# Reading an Antibody Interface on a YhbY-Family Protein

What is the target? It is a YhbY family RNA-binding protein from Archaea, and the sequence shown may be one domain of it.

Target sequence: MPKKPAPAPLSHHQLEPALRIGKAGITEETIKKLTHILKKNKTVKVKFLASAIQDNKKQLAEQLADSTNTKIVHRVGFVVVLARKS

Where does the antibody sit? The site combines a loop, Lys23 to Thr27, with helical residues including Glu28, Ile31, Lys58, Gln59, Glu62, Gln63 and Asp66. Greasy spots such as Ile26 and Ile31 lie near acidic and amide side chains, so one surface poses several chemical problems.

The binder is an antibody Fv, with heavy-chain domain VH and light-chain domain VL. Residues are numbered sequentially along each chain.

Starting design: VH: EVQLQQSGADLVKPGASVKLSCTASGFTSTSYSMHWVKQRPEQGLEWIGRIDISDLETKYDPKFQGKATITTDTSSNTAYLQLSSLTSEDTAVYYCASTNGRVLKYMDYWGQGTSVTVSS VL: DIQMTQSPASLSASVGETVTITCRASGNIQIFLAWYQQKQGKSPQLLVYSAFRLADGVPSRFSGSGSGTQYSLKINSLQPEDFGSYYCQHFYNEPLTFGGGTKLEIK

Backbone model:
């Protein structure tokens, strides 16, 4: 059965994470990559692997947003979507 | 603008207690944390603990458990640090510092410090 | 609990020089690190948060870098108003421990 694609402003980014964060956690390179992506895209989807988050999902999401000067527009499970503030 | 105003210097005797105050103004959120930091002469900064203003939860560095008690009076936007059983090791400047409604606990704002001197 | 090892403990430099101060964490604190400046007789002030983000009003001659367990604060073109003490602090988990500090004296 073919699935109807949902209308979305950034269809590929909404379906697949632009970045996965693993055991090393958030690094300086993580933020550089996100900042680069955010220059070209209003939003970015980030997935934390289970090894990355142990006990602090909200703190990690806030750190990403704070470090990239973005807002969190969606947070469910291990996935965070960040958007440029303007 | 956020401002933290601390109580004046104290000279106290060993074995006594002291209660320091920190009054906050200028917060645009009703949800922030107030932290207390100790600085002995010739030594660095030590985190004592904090209180979350929204739910009054406290956390302490284990080395200050039993020494320090952090409380608040939300009607006056004032946080308190009580130090008990004072010794010469408690002679220090004590700072209050805050984070503005965030889960991230870096300290955006600092009070001017309160000097406590414990002497016989 | 995570310990922060800061170096050097003291440092002298001339106006116009570039200096670097380092902190090492005993465990992975990712980018949950802040730098504070404390001028003689004053309260600490936030310089850098999230390892490399400048606080509002901090001159661009300051820069932070690092992640994981190794962090640096760099001051380019040192100015007379930059002397004082510098502290790192992690905010990965509680207790929120500070480094031992660096006293920067300007010749």
């Amino acid at each position: 059965m073919p699935k109807k694609p949902a209308p979305a402003p950034l269809s590929h980014h909404q379906l697949e994470p632009a970045l996965r964060i693993g055991k090393a956690g958030i690094t300086e390179e993580t933020i550089k990559k996100l900042t680069h992506i955010l220059k070209k895209n209003k939003t970015v989807k980030v997935k934390f692997l289970a090894s990355a988050i142990q006990d602090n999902k909200k703190q990690l999401a806030e750190q990403l947003a704070d470090s990239t000067n973005t807002k969190i527009v969606h947070r469910v499970g291990f996935v965070v979507v960040l958007a440029r503030k303007s | 603008e956020v401002q933290l105003q601390q109580s004046g210097a104290d000279l106290v005797k060993p074995g006594a207690s002291v209660k320091l105050s920190c009054t906050a103004s200028g917060f645009t959120s009703t949800s922030y944390s107030m932290h207390w930091v100790k600085q002995r002469p010739e030594q660095g900064l030590e985190w004592i603990g904090r209180i979350d203003i929204s739910d009054l939860e406290t956390k302490y560095d284990p080395k200050f458990q039993g020494k320090a008690t952090i409380t608040t009076d939300t009607s006056s936007n004032t946080a308190y640090l009580q130090l008990s059983s004072l010794t010469s090791e408690d002679t220090a400047v004590y700072y209050c510092a805050s984070t503005n409604g965030r889960v991230l606990k870096y300290m955006d704002y600092w009070g001017q410090g309160t000097s406590v001197t414990v002497s016989s | 609990d995570i310990q922060m090892t800061q170096s050097p403990a003291s440092l002298s430099a001339s106006v116009g020089e570039t200096v670097t101060i380092t902190c090492r964490a005993s465990g992975n604190i990712q980018i949950f690190l802040a730098w504070y400046q404390q001028k003689q007789g004053k309260s600490p002030q936030l310089l850098v948060y999230s390892a490399f983000r400048l606080a509002d009003g901090v001159p661009s001659r300051f820069s932070g870098s690092g992640s994981g367990t190794q962090y640096s604060l760099k001051i380019n073109s040192l100015q007379p108003e930059d002397f004082g003490s510098y502290y790192c602090q992690h905010f990965y988990n509680e207790p929120l421990t500070f480094g031992g500090g660096t006293k920067l004296e300007i010749k």

Structures and outcomes alike are computed: the binding effects are plausible, but they remain predictions, not measurements. Each mutant is compared with the running best, which at first is the starting design.

## 1. VL Gln30Val + Ile31Gln

What happens when two neighbors in CDR-L1 change together, one losing its polar group and the other gaining one? Predicted binding is sharply reduced, and the running best stays. Gln30 packs against the target's Gly25 and Ile26 and hydrogen-bonds to the backbone of Ile26. Ile31 packs among Ile26, Thr27, Ile31 and Gln63. Neither replacement can be placed reliably by the model. A plausible reason is that polarity now mismatches the surface at both positions, but the pair cannot be separated.

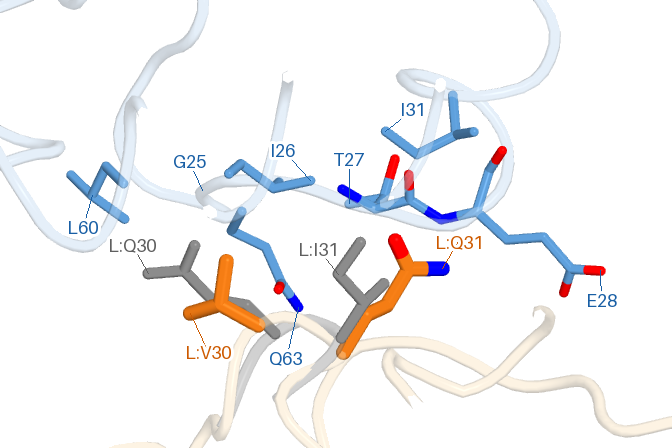
VL Gln30Val + Ile31Gln laid onto the earlier pose, near target residues Gly25, Ile26, Ile31 and Gln63, with old side chains gray, new ones orange and the target's blue. Here and below, any dashes link polar atoms that lie close in one sampled model; the discussion ignores those that don't recur across predictions.

## 2. VH Gly101Arg + VL Ile31Leu

What if CDR-H3 gains a positive charge while CDR-L1 swaps one greasy side chain for another? This mutant is more likely to bind, by the model, and becomes the running best. Gly101 has no steady target contact, whereas Arg101 forms a salt bridge with the target's Asp66. Leu31 still packs on Ile26, Thr27 and Ile31, and its backbone keeps a hydrogen bond to Gln63. Opposite charges probably help at Asp66, though the two mutations share the credit.

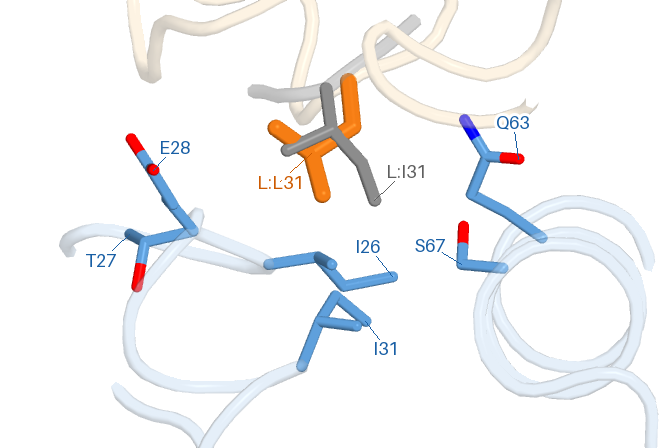
VL Ile31Leu near target residues Ile26, Thr27, Ile31 and Gln63.

## 3. VH Val103Ser + Leu104Ala

How much does CDR-H3 depend on the bulk of two adjacent side chains? With both trimmed, predicted binding is reduced, so the running best stands. Val103 packs on the target's Lys58, Gln59 and Glu62; Ser103 offers a hydrogen bond to Glu62 instead. Leu104 packs on Glu62, Gln63 and Asp66, but Ala104 makes no steady contact. Lost apolar surface is a likely cause, with the share of each mutation unknown.

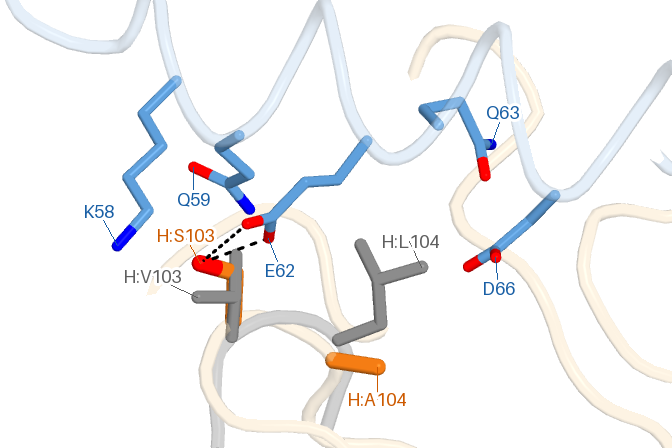
VH Val103Ser + Leu104Ala near target residues Lys58, Gln59, Glu62, Gln63 and Asp66.

## 4. VL Phe32Met

Does this place in CDR-L1 need an aromatic ring? Apparently not: the mutant is a better predicted binder and becomes the running best. Phe32 packs on the target's Gln59, Leu60 and Gln63, while Met32 keeps only Gln59 and Gln63. Elsewhere, the backbones of VL Phe91 and Tyr92 gain hydrogen bonds to Gln59, and that of Leu31 loses one to Gln63. Methionine may suit the spot because it stays apolar without a rigid ring.

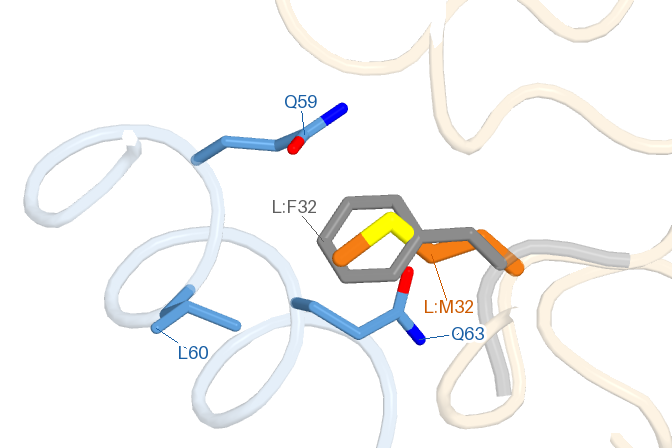
VL Phe32Met near target residues Gln59, Leu60 and Gln63.

## 5. VL Tyr49Ser

Can a framework tyrosine shrink to a small polar residue? Predicted binding is unchanged, and the running best is kept. Tyr49 packs on the target's Asp66; Ser49 hydrogen-bonds to it. Nearby, VL Arg53 also gains a salt bridge with Asp66. One polar contact may simply make up for the packing that disappears.

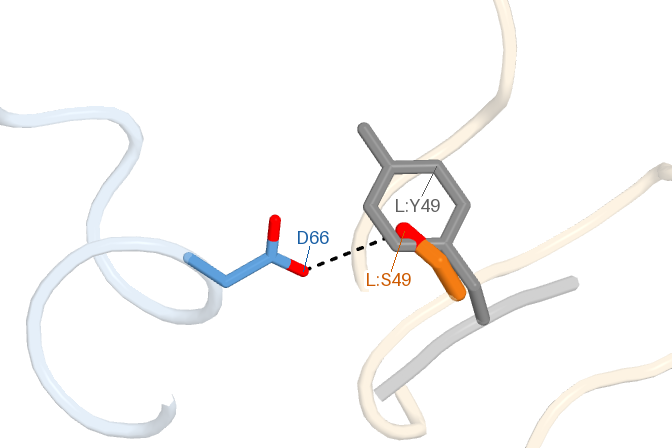
VL Tyr49Ser near target residue Asp66.

## 6. VL Phe52Pro + Arg53Asp

What follows when CDR-L2 loses an aromatic ring and, next door, has its charge reversed? The mutant is far less likely to bind, by the model, and the running best remains. Phe52 packs on the target's Ile31, but Pro52 finds no steady contact. Arg53 hydrogen-bonds to the backbone of Asp66 and packs on Asn69; Asp53 instead places a negative charge near Asp66. Repulsion is a reasonable suspect, although the lost packing may matter too.

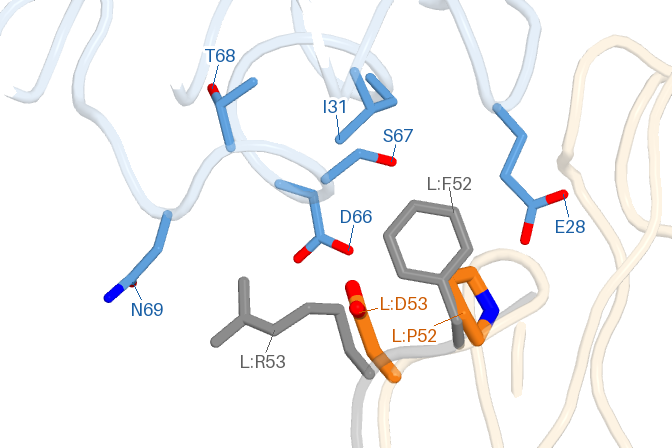
VL Phe52Pro + Arg53Asp near target residues Glu28, Ile31, Asp66 and Asn69.

## 7. VH Leu104Asn + VL Phe52Leu

Can CDR-H3 trade grease for an amide while CDR-L2 trades a ring for a smaller apolar chain? By prediction the result is level with the running best, which stays in place. Leu104's packing on the target's Glu62, Gln63 and Asp66 gives way to Asn104's hydrogen bonds with the side chain and backbone of Gln59. Leu52 packs on Ile31, as Phe52 does, and also on Glu28. Polar contacts may be offsetting lost packing here, but the pair hides each separate effect.

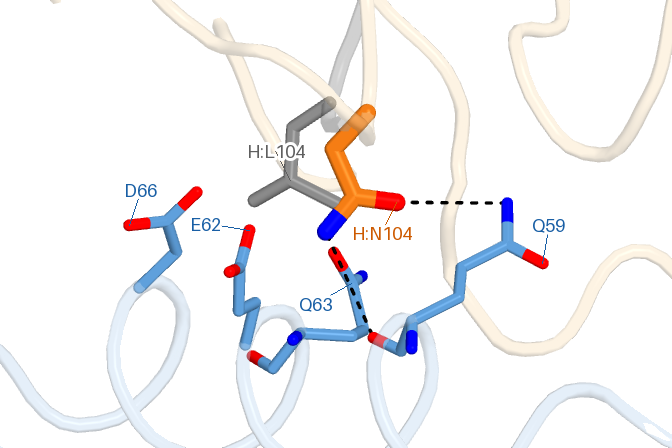
VH Leu104Asn near target residues Gln59, Glu62, Gln63 and Asp66.

## 8. VL Tyr49Arg + Ser50Met

What if the framework edge gains a charge and the first CDR-L2 position turns greasy? There is no predicted change, so the running best carries on. Arg49 still packs on the target's Asp66, as Tyr49 does, and adds a salt bridge. Ser50 hydrogen-bonds to Gln63 and Asp66; Met50 packs on both instead. VH Tyr106 loses its hydrogen bond to Asp66, which may cancel the gain from the new charge pair.

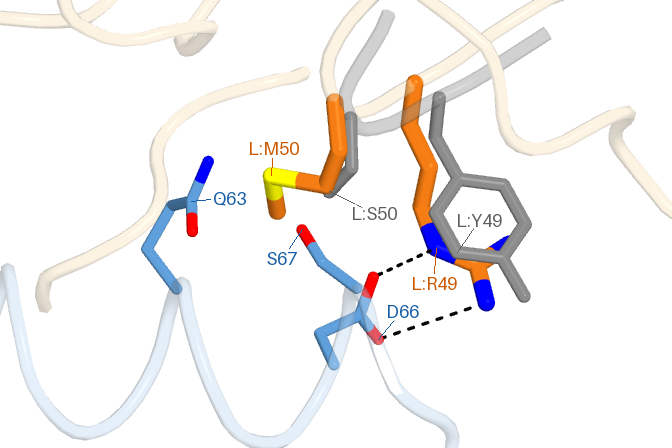
VL Tyr49Arg + Ser50Met near target residues Gln63, Asp66 and Ser67.

## 9. VL Phe52Tyr

Does adding a hydroxyl to the CDR-L2 ring matter? Predicted binding holds steady, and the running best is retained. Phe52 packs on the target's Ile31, while Tyr52 packs on both Ile31 and Glu28. The backbone of VL Gly66, however, loses its hydrogen bond to Glu28. Because both side chains are aromatic, a small difference is unsurprising.

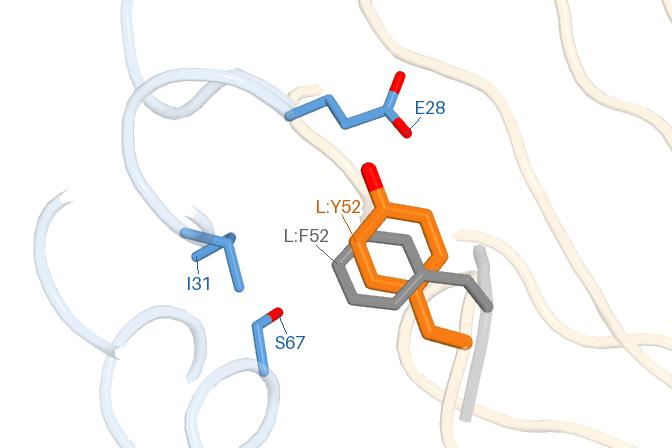
VL Phe52Tyr near target residues Glu28, Ile31 and Ser67.

## 10. VH Leu104Arg

With acidic Glu62 and Asp66 nearby, what does a positive charge do at this CDR-H3 position? It makes a poorer predicted binder, and the running best is untouched. Leu104 packs on the target's Glu62, Gln63 and Asp66, but Arg104 makes no steady contact at all. VH Tyr106 also loses its hydrogen bond to Asp66. Favorable charge nearby, it seems, does not make up for lost apolar packing.

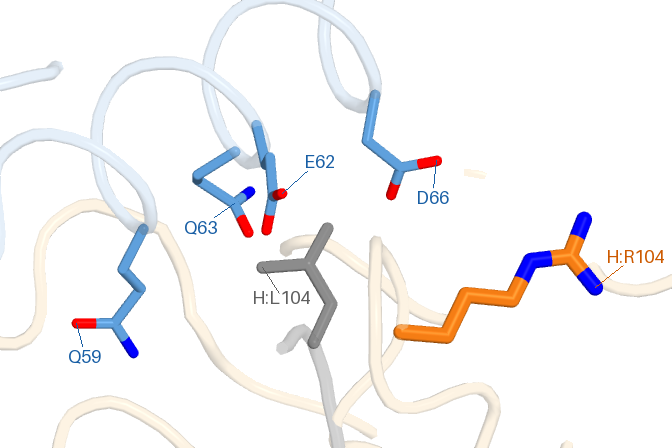
VH Leu104Arg near target residues Gln59, Glu62, Gln63 and Asp66.

## 11. VH Val103Arg + VL Phe52Leu

And a positive charge one position earlier, joined by leucine in CDR-L2? Now predicted binding is improved, giving a new running best. Arg103 keeps Val103's packing on the target's Lys58, Gln59 and Glu62. It adds a salt bridge with Glu62 and a backbone hydrogen bond to Gln59, despite sitting near the like-charged Lys58. Leu52 packs on Glu28 as well as Ile31. The added contacts may help, but this mutant cannot say which mutation matters more.

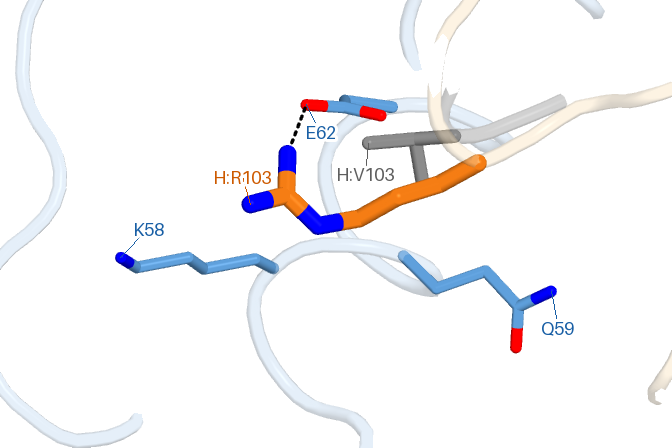
VH Val103Arg near target residues Lys58, Gln59 and Glu62.

## 12. VH Tyr106Val + VL Leu31Met

What becomes of the interface when CDR-H3 loses a tyrosine and CDR-L1 exchanges leucine for methionine? Predicted binding falls steeply, and the running best stays. Tyr106 both packs on and hydrogen-bonds to the target's Asp66; Val106 does neither. Met31 packs well, on Ile26, Thr27, Glu28 and Ile31. Valine's side chain cannot hydrogen-bond, a likely part of the trouble, though the mutations arrive together.

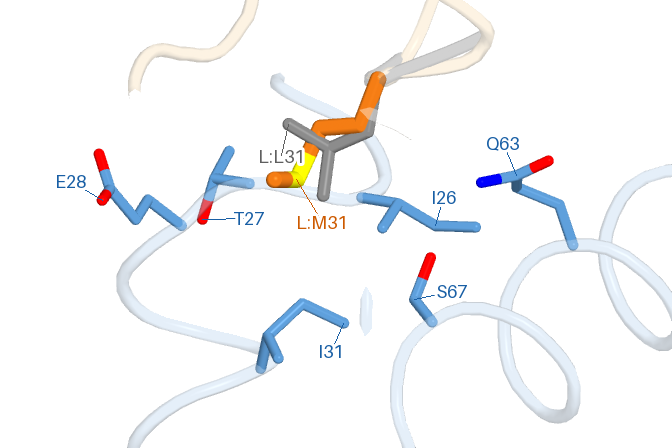
VL Leu31Met near target residues Ile26, Thr27, Glu28, Ile31 and Gln63.

## 13. VH Leu104Phe + VL Tyr92Arg

Would a larger apolar side chain in CDR-H3 and a charged one in CDR-L3 serve better? The model rates this mutant less likely to bind, leaving the running best as it is. Phe104 packs on the target's Glu62 and Asp66 but not on Gln63, which Leu104 reaches. Arg92 keeps Tyr92's backbone hydrogen bond to Gln59 and adds one from its side chain. Meanwhile VH Arg103 loses its contacts with Gln59. The bulky ring may fit less well, but the pair leaves that open.

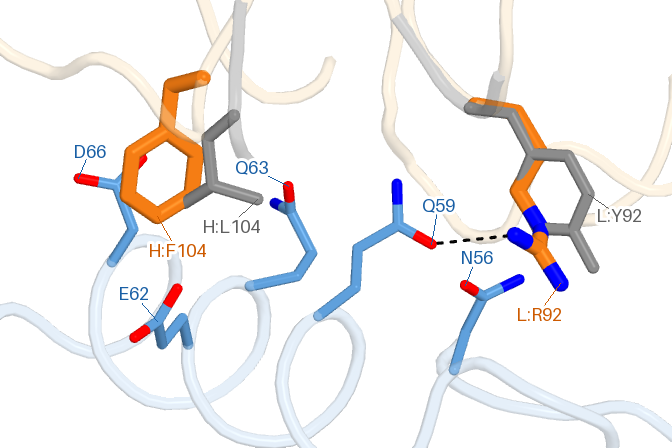
VH Leu104Phe + VL Tyr92Arg near target residues Gln59, Glu62, Gln63 and Asp66.

## 14. VH Arg103Glu

How much rests on the sign of the charge at this CDR-H3 position? Very little, by prediction: binding is about the same, and the running best is kept. Arg103's salt bridge with the target's Glu62 is gone. Glu103 nevertheless packs on Lys58, Gln59 and Glu62, and retains the backbone hydrogen bond to Gln59. These shared contacts may count for more than the salt bridge.

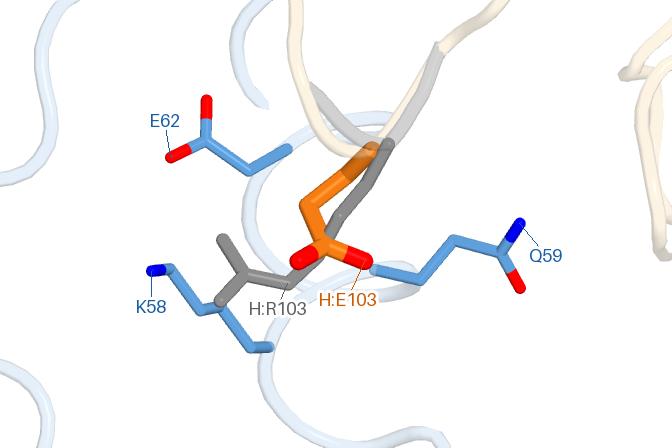
VH Arg103Glu near target residues Lys58, Gln59 and Glu62.

## 15. VH Tyr106Gly

What does the CDR-H3 tyrosine contribute, tested alone? A great deal, it appears, for the mutant is a far poorer predicted binder and the running best holds. Gly106 has no side chain to replace Tyr106's packing and hydrogen bond at the target's Asp66. VH Arg103 also loses its packing on Lys58 and its backbone hydrogen bond to Gln59. Here the drop belongs to one mutation, and the missing aromatic, polar side chain is the natural explanation.

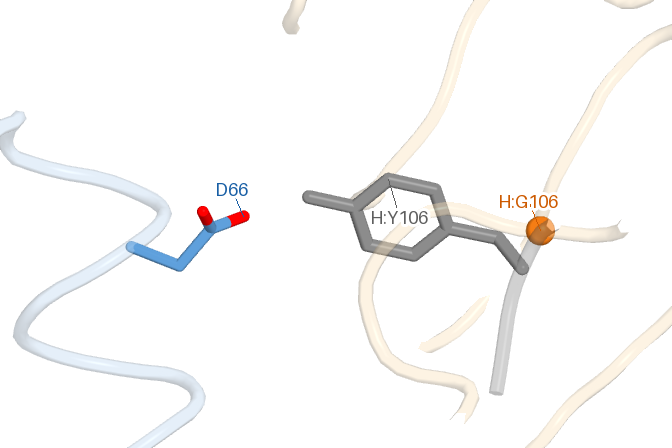
VH Tyr106Gly near target residue Asp66.

## 16. VL Met32Arg

Can the CDR-L1 methionine become a charged residue? Predicted binding is greatly reduced, and the running best stays. Yet the contacts look rich: Arg32 packs on the target's Gln59 and Gln63 as Met32 does, hydrogen-bonds to both, and forms a salt bridge with Asp55. Some neighboring contacts vanish, including the VL Phe91 backbone hydrogen bond to Gln59. These changes do not clearly explain so large a drop; a cost for placing charge here is only a guess.

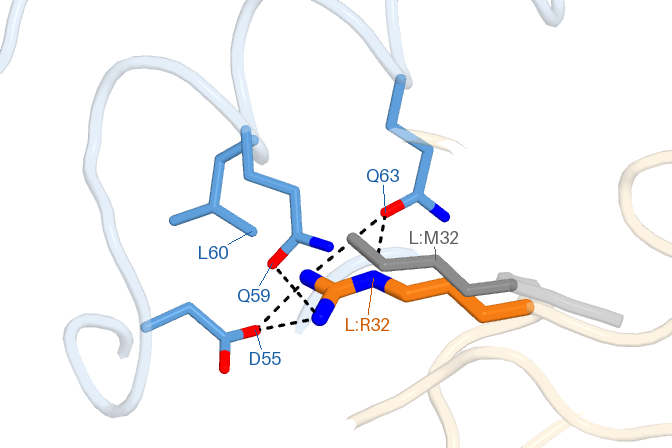
VL Met32Arg near target residues Asp55, Gln59, Leu60 and Gln63.

## 17. VH Tyr106Lys + VL Gln30Trp

What if lysine faces Asp66 from CDR-H3 while a large ring enters CDR-L1? The mutant is much less likely to bind, by the model, so the running best survives. Lys106 makes no steady contact, losing Tyr106's packing and hydrogen bond at the target's Asp66. Trp30 packs widely, on Ile21, Gly25, Ile26, Phe48, Ala52 and Leu60, but gives up Gln30's hydrogen bond to the backbone of Ile26. Opposite charge seems a poor substitute for tyrosine, though Trp30 may share the blame.

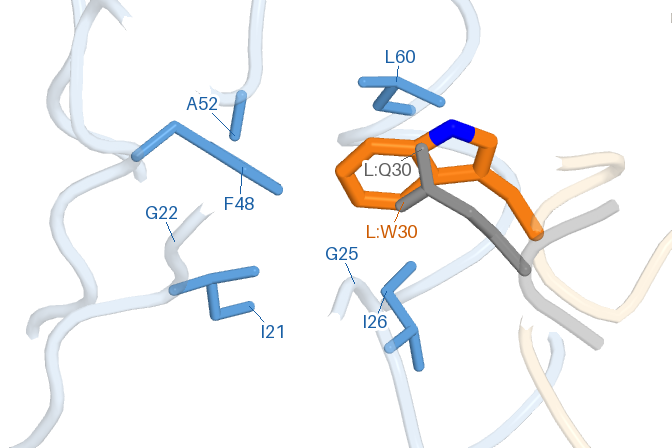
VL Gln30Trp near target residues Ile21, Gly25, Ile26, Phe48, Ala52 and Leu60.

## What does this target want from a binder?

The overall best is the mutant from trial 11, carrying VH Gly101Arg + Val103Arg and VL Ile31Leu + Phe32Met + Phe52Leu. Its predicted binding is far better than the starting design's.

Final design: VH: EVQLQQSGADLVKPGASVKLSCTASGFTSTSYSMHWVKQRPEQGLEWIGRIDISDLETKYDPKFQGKATITTDTSSNTAYLQLSSLTSEDTAVYYCASTNRRRLKYMDYWGQGTSVTVSS VL: DIQMTQSPASLSASVGETVTITCRASGNIQLMLAWYQQKQGKSPQLLVYSALRLADGVPSRFSGSGSGTQYSLKINSLQPEDFGSYYCQHFYNEPLTFGGGTKLEIK

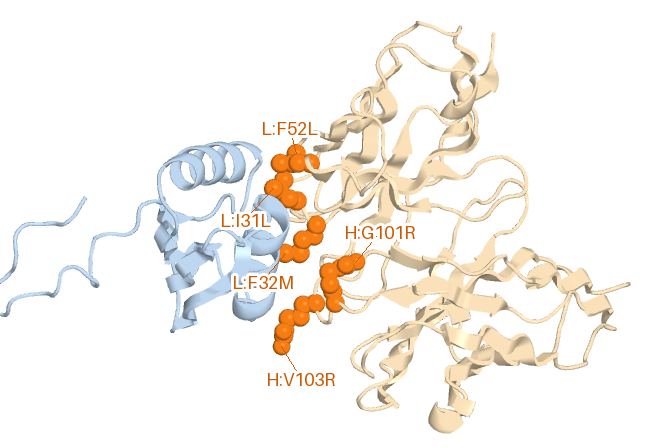
The whole final complex, with the target pale blue, the binder pale orange and the side chains that differ from the start as orange spheres.

The predictions favor keeping VH Tyr106 at the target's Asp66. Glycine alone brings a large loss, and the mutants with valine or lysine there fare just as badly. At VH 104, leucine is the safest choice: arginine alone is worse, while asparagine is tolerated in a pair. VH 103 favors a side chain that can pack along Lys58, Gln59 and Glu62, and arginine and glutamate do about equally well.

In VL, position 32 favors uncharged methionine over phenylalanine and strongly disfavors arginine. Position 31 appears to suit leucine against Ile26, Thr27 and Ile31, but its evidence comes only from pairs. So does the case for keeping Gln30, whose side chain reaches the backbone of Ile26. Position 52 accepts phenylalanine, tyrosine or leucine, all able to pack on Ile31; proline appears only in a poor pair. Position 49 is forgiving.

Charge needs care. VH Arg101 arrives in an improved pair, yet its salt bridge with Asp66 is not among the final design's steady contacts, so its value is uncertain. An acidic residue at VL 53, near Asp66, looks unwise, though it too was tested only in a pair. Overall, the predictions favor well-packed apolar and aromatic side chains at the center, with charge added only where packing survives.